# Substitutions in a minibinder directed at a Sphaerisporangium methyltransferase domain-containing protein

Target sequence: MTARGSRSGHRAAQAGAFDRIGERYDEAFPYKGGQIASAEWVLRKLRPGARVLDVGCGTGLPTARQFVDAGCDVTGIDISPVMLSLAAKHVPEADLRQMDIVDLDVGLGRFDAVVAYFSLSMLRRDEIMTTLLTLHELLVPGGWLALGMVEIDVDDAPVRVLGTPVRMTGYARYALRAVVQEAGFSVREQMDLAYVPATDDEPLEMQLFLNCRRNTF

Starting minibinder, 63 residues: MRRARIEIYRNPEDGGKTVDADLTITDDGDVIPIILRFPTRAQLEEYLEDFIPDIDEVEIIER

The two are predicted to dock like this:
């Protein structure tokens, strides 16, 4: 059956599209304040030496750098070898691994915190639920999850980002909270942040940040 | 009984560029803090209209 391999190949190709958009995206949507604040919320819960998994770590900035600078033991995963090459330059202290998010399993170890900022949008909704259940297993009981997603109510749908066709998944603002709660997380704080694009060509972007705790079961 | 307390203010950290709200929802003893940030008051109010219809009592505070 080639459908599963074809699906993984599409995610790798999509990561390549986002790599090519890369710096243009940061110029059009320079919205790191929410992501920085969400990671800082997690950091306040952690001790030096805490183990942190950065799911879809990209270039390692700002998030992996934040956690390393605070003394955390950071593992970062990304499907893009281009992004990981940059991350190795920006965050040489991190344990960086090329990995498709859907291939996460408990063999990676146990973590005090997991962060996933804008990386789950490349998955289908059923894959997101499976991933959240895996992240639940990867966290210690009472561990921390921070999740950031652009609000868009679609499941693996074609959209355009800066004129480039990509496929995205997201949720309406209330539905995302229900999804993480179903996976065994309590939402301790939510931020719904609207950003005006730096260019006139792009619509207003709603960023949803859910700062969560894994149940102790 | 779902209650919402909404504090609306200009964000002092960005020099008042955004309109922010601290939204506290109390649902049968559970408290959920939600932080909202929008470029304009009108956009914030439009967002709240989608959010509030399921709330039994709403208190709005300007500061």
């Amino acid at each position: 059956m080639t459908a599963r391999g074809s699906r993984s190949g599409h995610r790798a190709a999509q990561a390549g599209a986002f790599d090519r958009i890369g710096e243009r995206y940061d110029e059009a949507f320079p919205y790191k304040g929410g992501q920085i604040a969400s990671a800082e919320w997690v950091l306040r819960k952690l001790r030096p030496g805490a183990r942190v998994l950065d799911v879809g770590c990209g270039t390692g900035l700002p998030t992996a750098r934040q956690f390393v600078d605070a003394g955390c033991d950071v593992t970062g995963i990304d499907i893009s070898p281009v992004m990981l090459s940059l991350a190795a330059k920006h965050v040489p202290e991190a344990d960086l691994r090329q990995m498709d998010i859907v291939d996460l399993d408990v063999g990676l170890g146990r973590f005090d915190a997991v962060v996933a900022y804008f990386s789950l949008s490349m998955l289908r909704r059923d894959e997101i639920m499976t991933t959240l259940l895996t992240l639940h297993e990867l966290l210690v009981p009472g561990g921390w999850l921070a999740l950031g997603m652009v609000e868009i109510d679609v499941d693996d749908a074609p959209v355009r980002v800066l004129g480039t066709p990509v496929r995205m998944t997201g949720y309406a603002r209330y539905a995302l909270r229900a999804v993480v709660q179903e996976a065994g997380f309590s939402v301790r704080e939510q931020m719904d942040l609207a950003y005006v694009p730096a260019t006139d060509d792009e619509p207003l972007e709603m960023q949803l940040f859910l700062n969560c705790r894994r149940n102790t079961f | 009984m779902r209650r919402a307390r909404i504090e609306i203010y200009r964000n002092p950290e960005d020099g008042g560029k955004t309109v922010d709200a601290d939204l506290t929802i109390t649902d049968d003893g559970d408290v959920i803090p939600i932080i909202l940030r929008f470029p304009t008051r009108a956009q914030l109010e439009e967002y709240l209209e989608d959010f509030i219809p399921d709330i039994d009592e709403v208190e709005i505070i300007e500061r």

The site on this methyltransferase domain-containing protein centred on a β-strand. The binder's third strand paired with it, P33, I35 and R37 forming backbone hydrogen bonds to target Q190, D192 and A194. At one end, binder F38 and P39 covered a nonpolar patch of target A194, V196, L204 and M206. Alongside, Y47, D50 and F51 of the binder's first helix faced target R173, Y174 and D192.

All structures and binding effects described here were computed, and would need to be confirmed by experiment. Each variant was made from, and compared with, the best design so far, termed the template.

## I34D+D50V

The variant I34D+D50V was far inferior to the starting design by the score, and could not be placed reliably on the target. Binder I34 had rested against target Q190, while D50 had shared a backbone hydrogen bond with target Y174. Either the new charge on the strand or the β-branched valine in the helix could have been responsible.

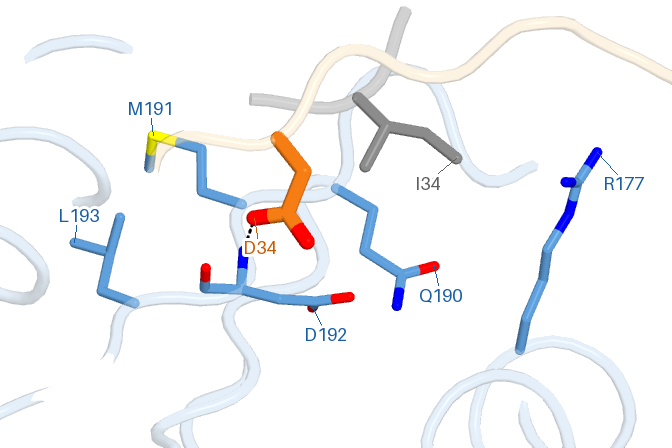
Binder I34D with target R177 and Q190 to L193; close-ups show the old side chain in gray, the new in orange and target residues in blue. The close-ups each come from a single predicted structure, whose polar contacts are dashed; only those that persist from model to model count as bonds in the text.

## I35L+Y47R+F51Y

I35L+Y47R+F51Y was superior by the score and became the template. Binder L35 kept the strand pairing and extended its packing from target M191 to L193. Where Y47 had hydrogen-bonded to target D192, R47 formed salt bridges with both E151 and D192, despite the nearby positive charge of target R173. Binder Y51 still lay against target Y174 and added hydrogen bonds to R173, Q190 and D192. Each change plausibly suited its surroundings, but their contributions were not separated.

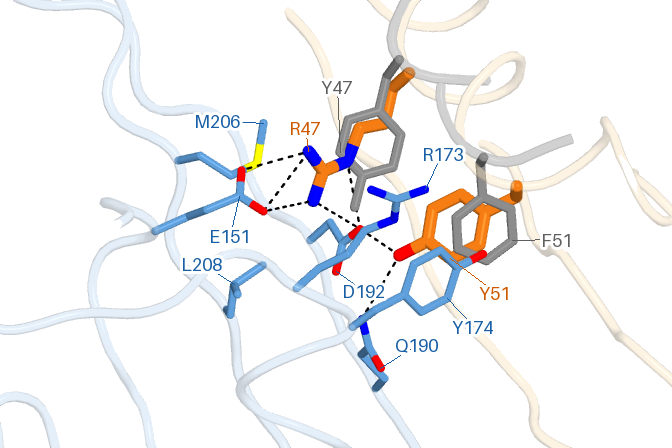
Binder Y47R and F51Y with target E151, R173, Y174, Q190 and D192.

## P33T+F38L+R47W

Combining P33T+F38L+R47W gave a far inferior variant, with no dependable binding mode. In the template, P33 had touched target E189, F38 had covered A194 and M206, and R47 had paired with E151 and D192. Losing those salt bridges was a likely cause, although this variant alone could not establish it.

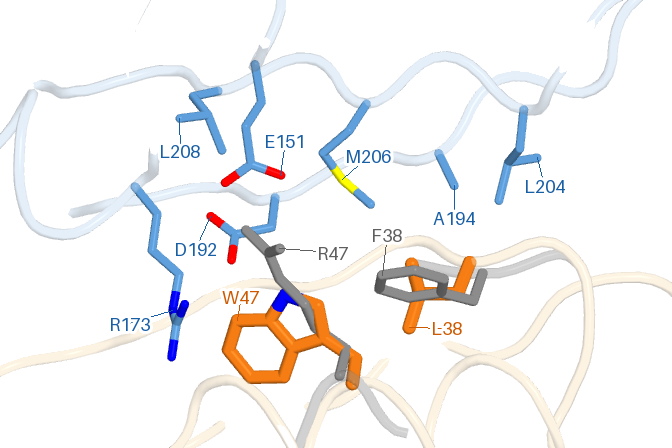
Binder R47W and F38L, overlaid on the template's pose, with target E151, D192, A194 and M206.

## P33T

On its own, P33T proved superior and was carried forward. Binder T33 gave up proline's contact with target E189, kept the backbone hydrogen bond to Q190 and added one to R188. Unlike proline, threonine has a backbone NH to donate, which probably allowed the strand pairing to lengthen. Elsewhere, binder D50 settled against target Y174, and Y51 lost contact with target R173.

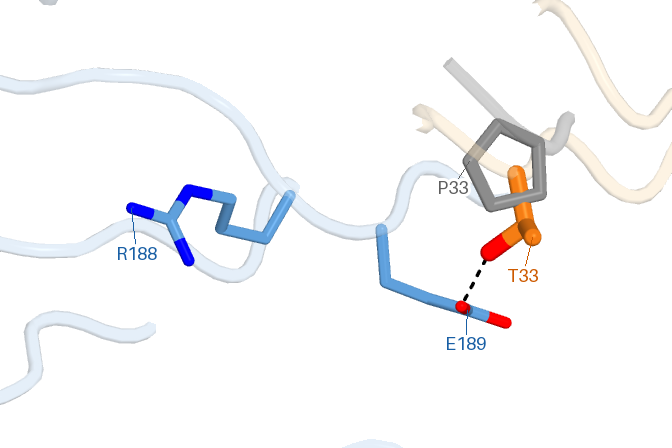
Binder P33T beside target R188 and E189.

## I34V+E46K+R47E

By the score, I34V+E46K+R47E was greatly inferior. Binder V34 only grazed target Q190, and K46 lost the marginal contact that E46 had made with target R173. Binder E47 paired with R173 in place of target E151 and D192. The binder shifted, separating its D50 from R173 and its F38 from target A194. Charge reversal beside two target carboxylates was a plausible, though not isolated, cause.

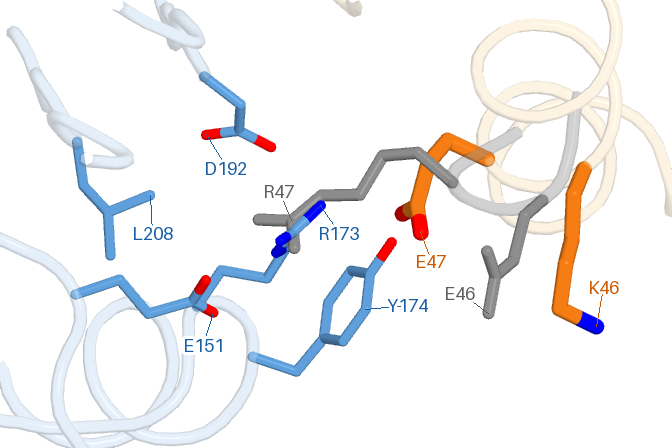
Binder R47E and E46K with target E151, R173, Y174 and D192.

## D50E+Y51F

D50E+Y51F was also far inferior. Binder D50 had formed a salt bridge with target R173, and Y51 had hydrogen-bonded to Q190 and D192. The variant adopted a different pose, in which E50 had no persistent partner and F51 lay against target L204 and M206. These polar contacts may therefore have helped to orient the helix.

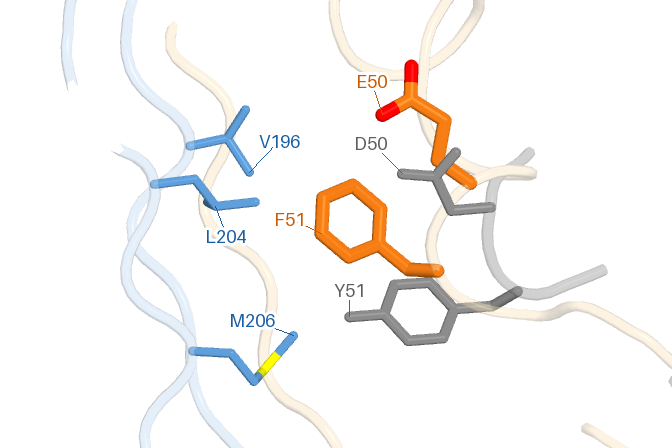
Binder Y51F and D50E, with the template overlaid on the variant's pose, near target V196, L204 and M206.

## T26D+F38L

The pair T26D+F38L was superior and supplied the next template. Binder position 26, on the second strand, made no lasting target contact before or after. Binder L38 retained target M206 but no longer covered A194. At the opposite end of the third strand, binder D30, V31 and I32 engaged target R188 through a salt bridge, a backbone hydrogen bond and packing, respectively, while D50 ceased to pack against target R173. The distant gains may explain the result, but could not be traced to either substitution.

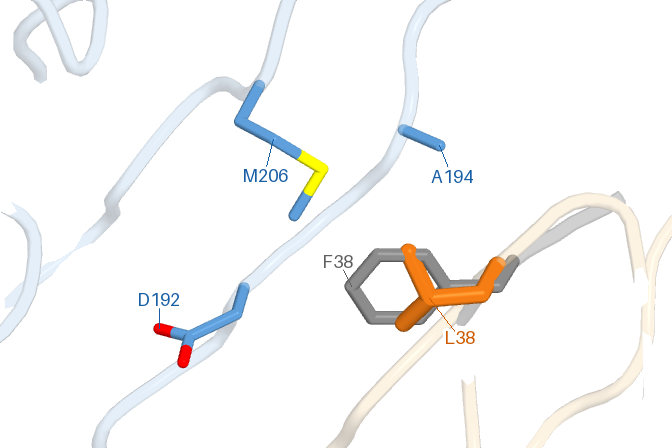
Binder F38L with target D192, A194 and M206.

## V31E+R47W

With V31E+R47W, the design was far inferior and its placement became uncertain. Binder V31 had held target R188 through a backbone hydrogen bond, which glutamate could in principle preserve. Tryptophan, however, could not reproduce the salt bridges from R47 to target E151 and D192.

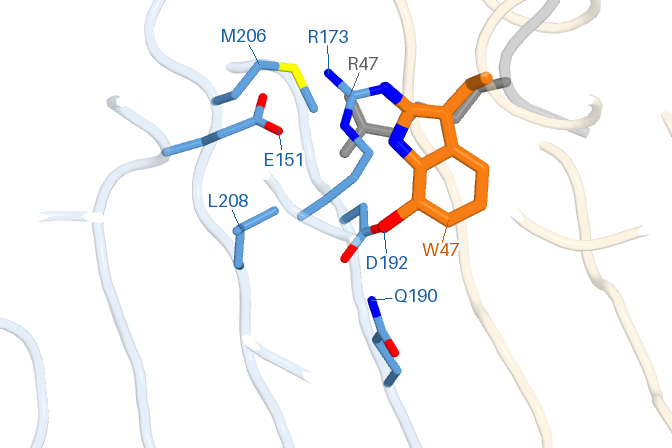
Binder R47W with target E151, R173, Q190 and D192.

## V31E+I32N

V31E+I32N was inferior by a wide margin. Binder E31 preserved the backbone hydrogen bond to target R188, but N32 merely brushed R177, V187 and R188, where isoleucine had packed against R188. Loss of that nonpolar contact may have mattered, although a cost from glutamate could not be excluded.

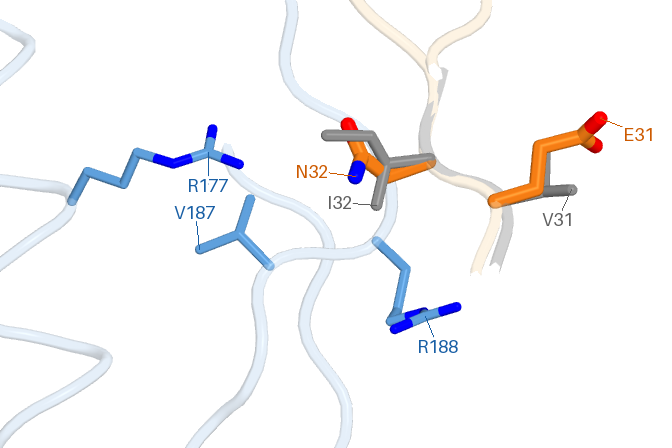
Binder I32N and V31E beside target R177, V187 and R188.

## T24S+R47W

The score placed T24S+R47W as far inferior. Neither threonine nor serine at binder position 24, on the second strand, engaged the target consistently. Binder W47 lay against target R173 and Y174 and hydrogen-bonded to D192, apparently a poor exchange for arginine's salt bridges.

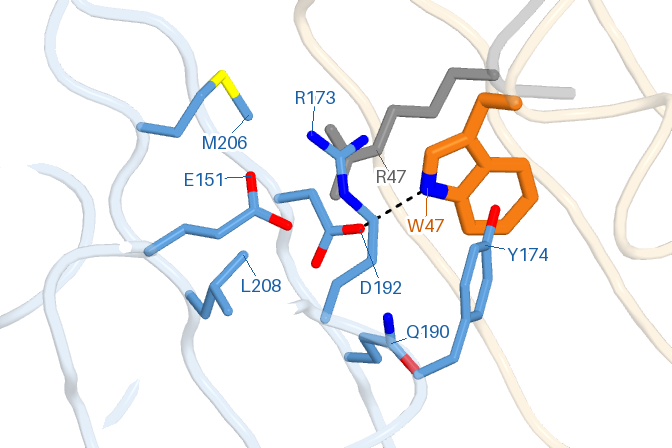
Binder R47W among target E151, R173, Y174 and D192.

## L36I+E46A

L36I+E46A was about level with the template, which was retained. Binder I36 touched target D192 more lightly than leucine had, and position 46 still lacked a stable partner. Binder D50 regained packing against target R173, while P39 lost it against A194. Both substitutions seemed tolerated, at least together.

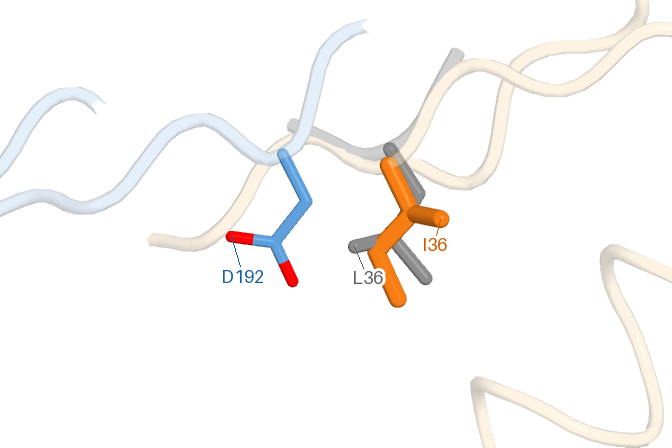
Binder L36I beside target D192.

## P39F

The loop substitution P39F was inferior by the score. Binder F39 kept target A194 but exchanged L204 for D192 and M206. Although the third strand gained contacts with target E189 and M191, binder D30, V31 and I32 all lost theirs with R188. The bulkier ring may have altered the seating of the whole strand.

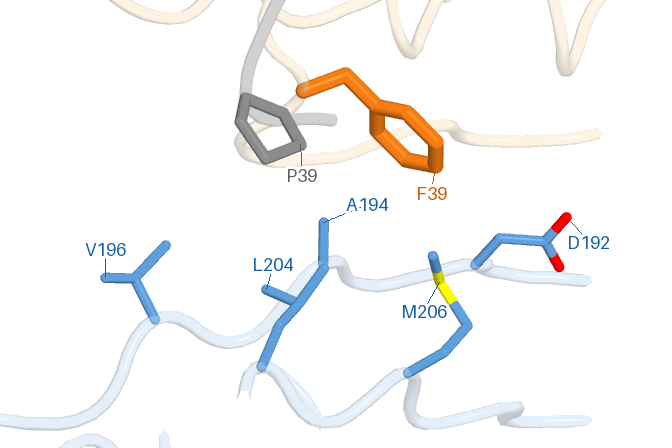
Binder P39F with target D192, A194, V196, L204 and M206.

## R2K+V31E+R47W

A far inferior variant resulted from R2K+V31E+R47W. Binder position 2, on the first strand, remained without a regular target contact, and E31 kept the backbone bond to target R188. Binder W47 offered only a hydrogen bond to target D192. Binder T33 gained a hydrogen bond to target E189, but L35 lost its packing against L193, D50 its salt bridge to R173, and Y51 its hydrogen bond to Q190, suggesting a wider disturbance.

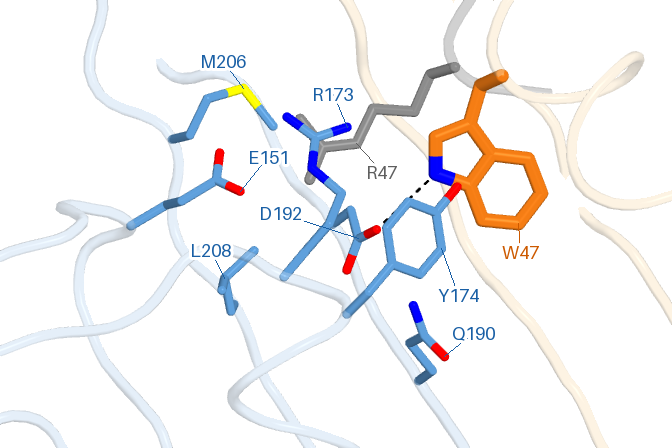
Binder R47W with target E151, R173, Y174, Q190 and D192.

## R47W

R47W alone was far inferior to the template. The binder's indole packed against target R173, D192 and M206, but the salt bridges to E151 and D192 were gone. This substitution was thus sufficient for a large loss, probably because nonpolar contact could not replace charge pairing.

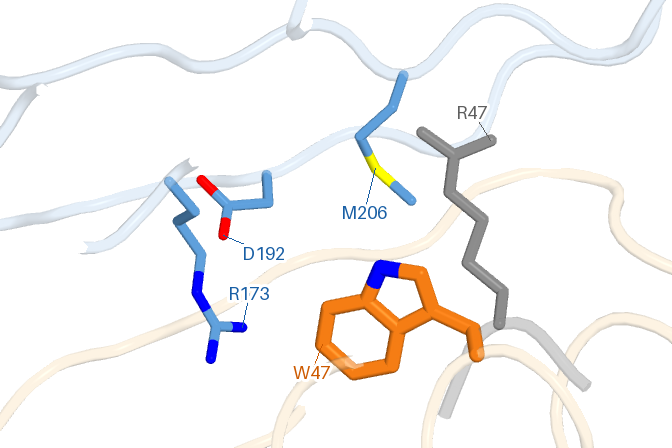
Binder R47W, with the template overlaid on the variant's pose, near target R173, D192 and M206.

## I32N+R47W

I32N+R47W was likewise greatly inferior, and yielded no trustworthy pose. It removed both the binder isoleucine that had rested on target R188 and the arginine that had bridged E151 and D192. Since R47W was damaging by itself, the cost of I32N remained unresolved.

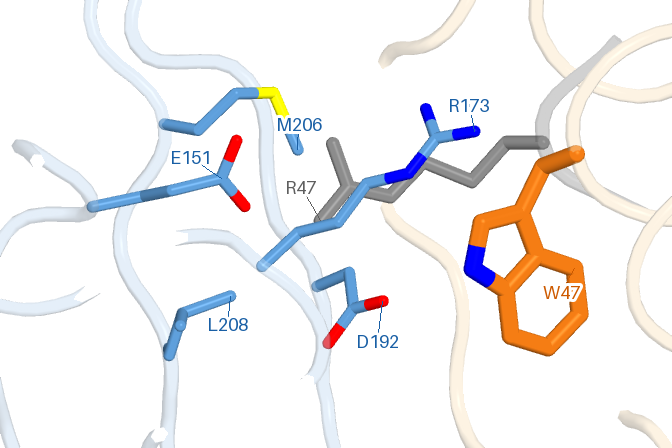
Binder R47W, overlaid on the template's pose, with target E151, R173 and D192.

## L38G

The single substitution L38G was far inferior by the score, and no convincing complex was obtained. Binder L38 had packed against target M206. Glycine removed that side chain and may also have loosened the end of the strand.

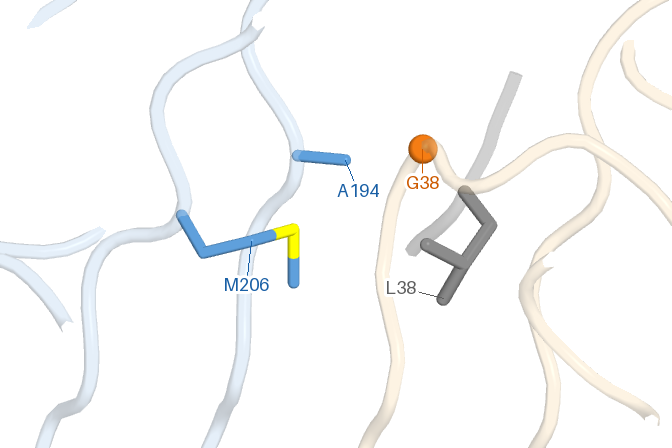
Binder L38G beside target A194 and M206.

## The resulting design

The best design was the template established by T26D+F38L. It carried T26D+P33T+I35L+F38L+Y47R+F51Y, was far superior to the starting design by the score, and had a confidently predicted interface.

Final sequence: MRRARIEIYRNPEDGGKTVDADLTIDDDGDVITILLRLPTRAQLEERLEDYIPDIDEVEIIER

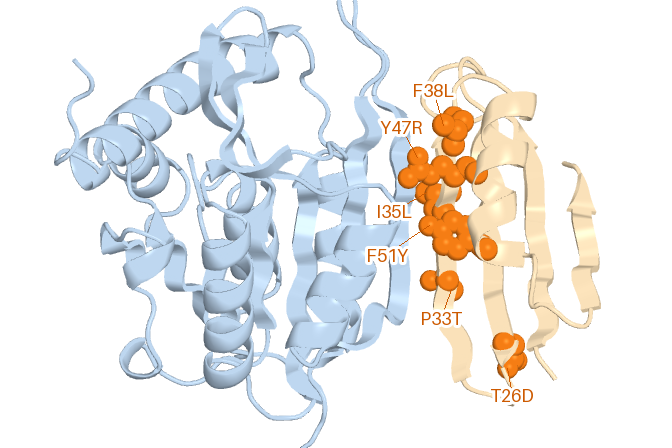
The final complex, with the target in pale blue, the binder in pale orange and side chains differing from the start as orange spheres.

## What the predictions favored

The predictions favored a binder strand paired with target R188 to A194 through the backbones of positions 33, 35 and 37, with threonine preferred to proline at 33. Nonpolar binder side chains accompanied this pairing: I32 against target R188, L35 against M191 and L193, L38 against M206, and a compact P39 against A194 and L204. Binder D30 and V31 added polar contacts to target R188.

On the binder's helix, the clearest preference was for arginine at 47, opposite target E151 and D192. The favored arrangement also placed binder D50 against target R173 and Y51 within hydrogen-bonding reach of Q190 and D192, although neither was tested alone.

Single substitutions argued against tryptophan at binder position 47, glycine at 38 and phenylalanine at 39. Evidence from combinations, which was less specific, also discouraged acidic residues at 31, 34 or 47, asparagine at 32, and replacing D50 and Y51 together.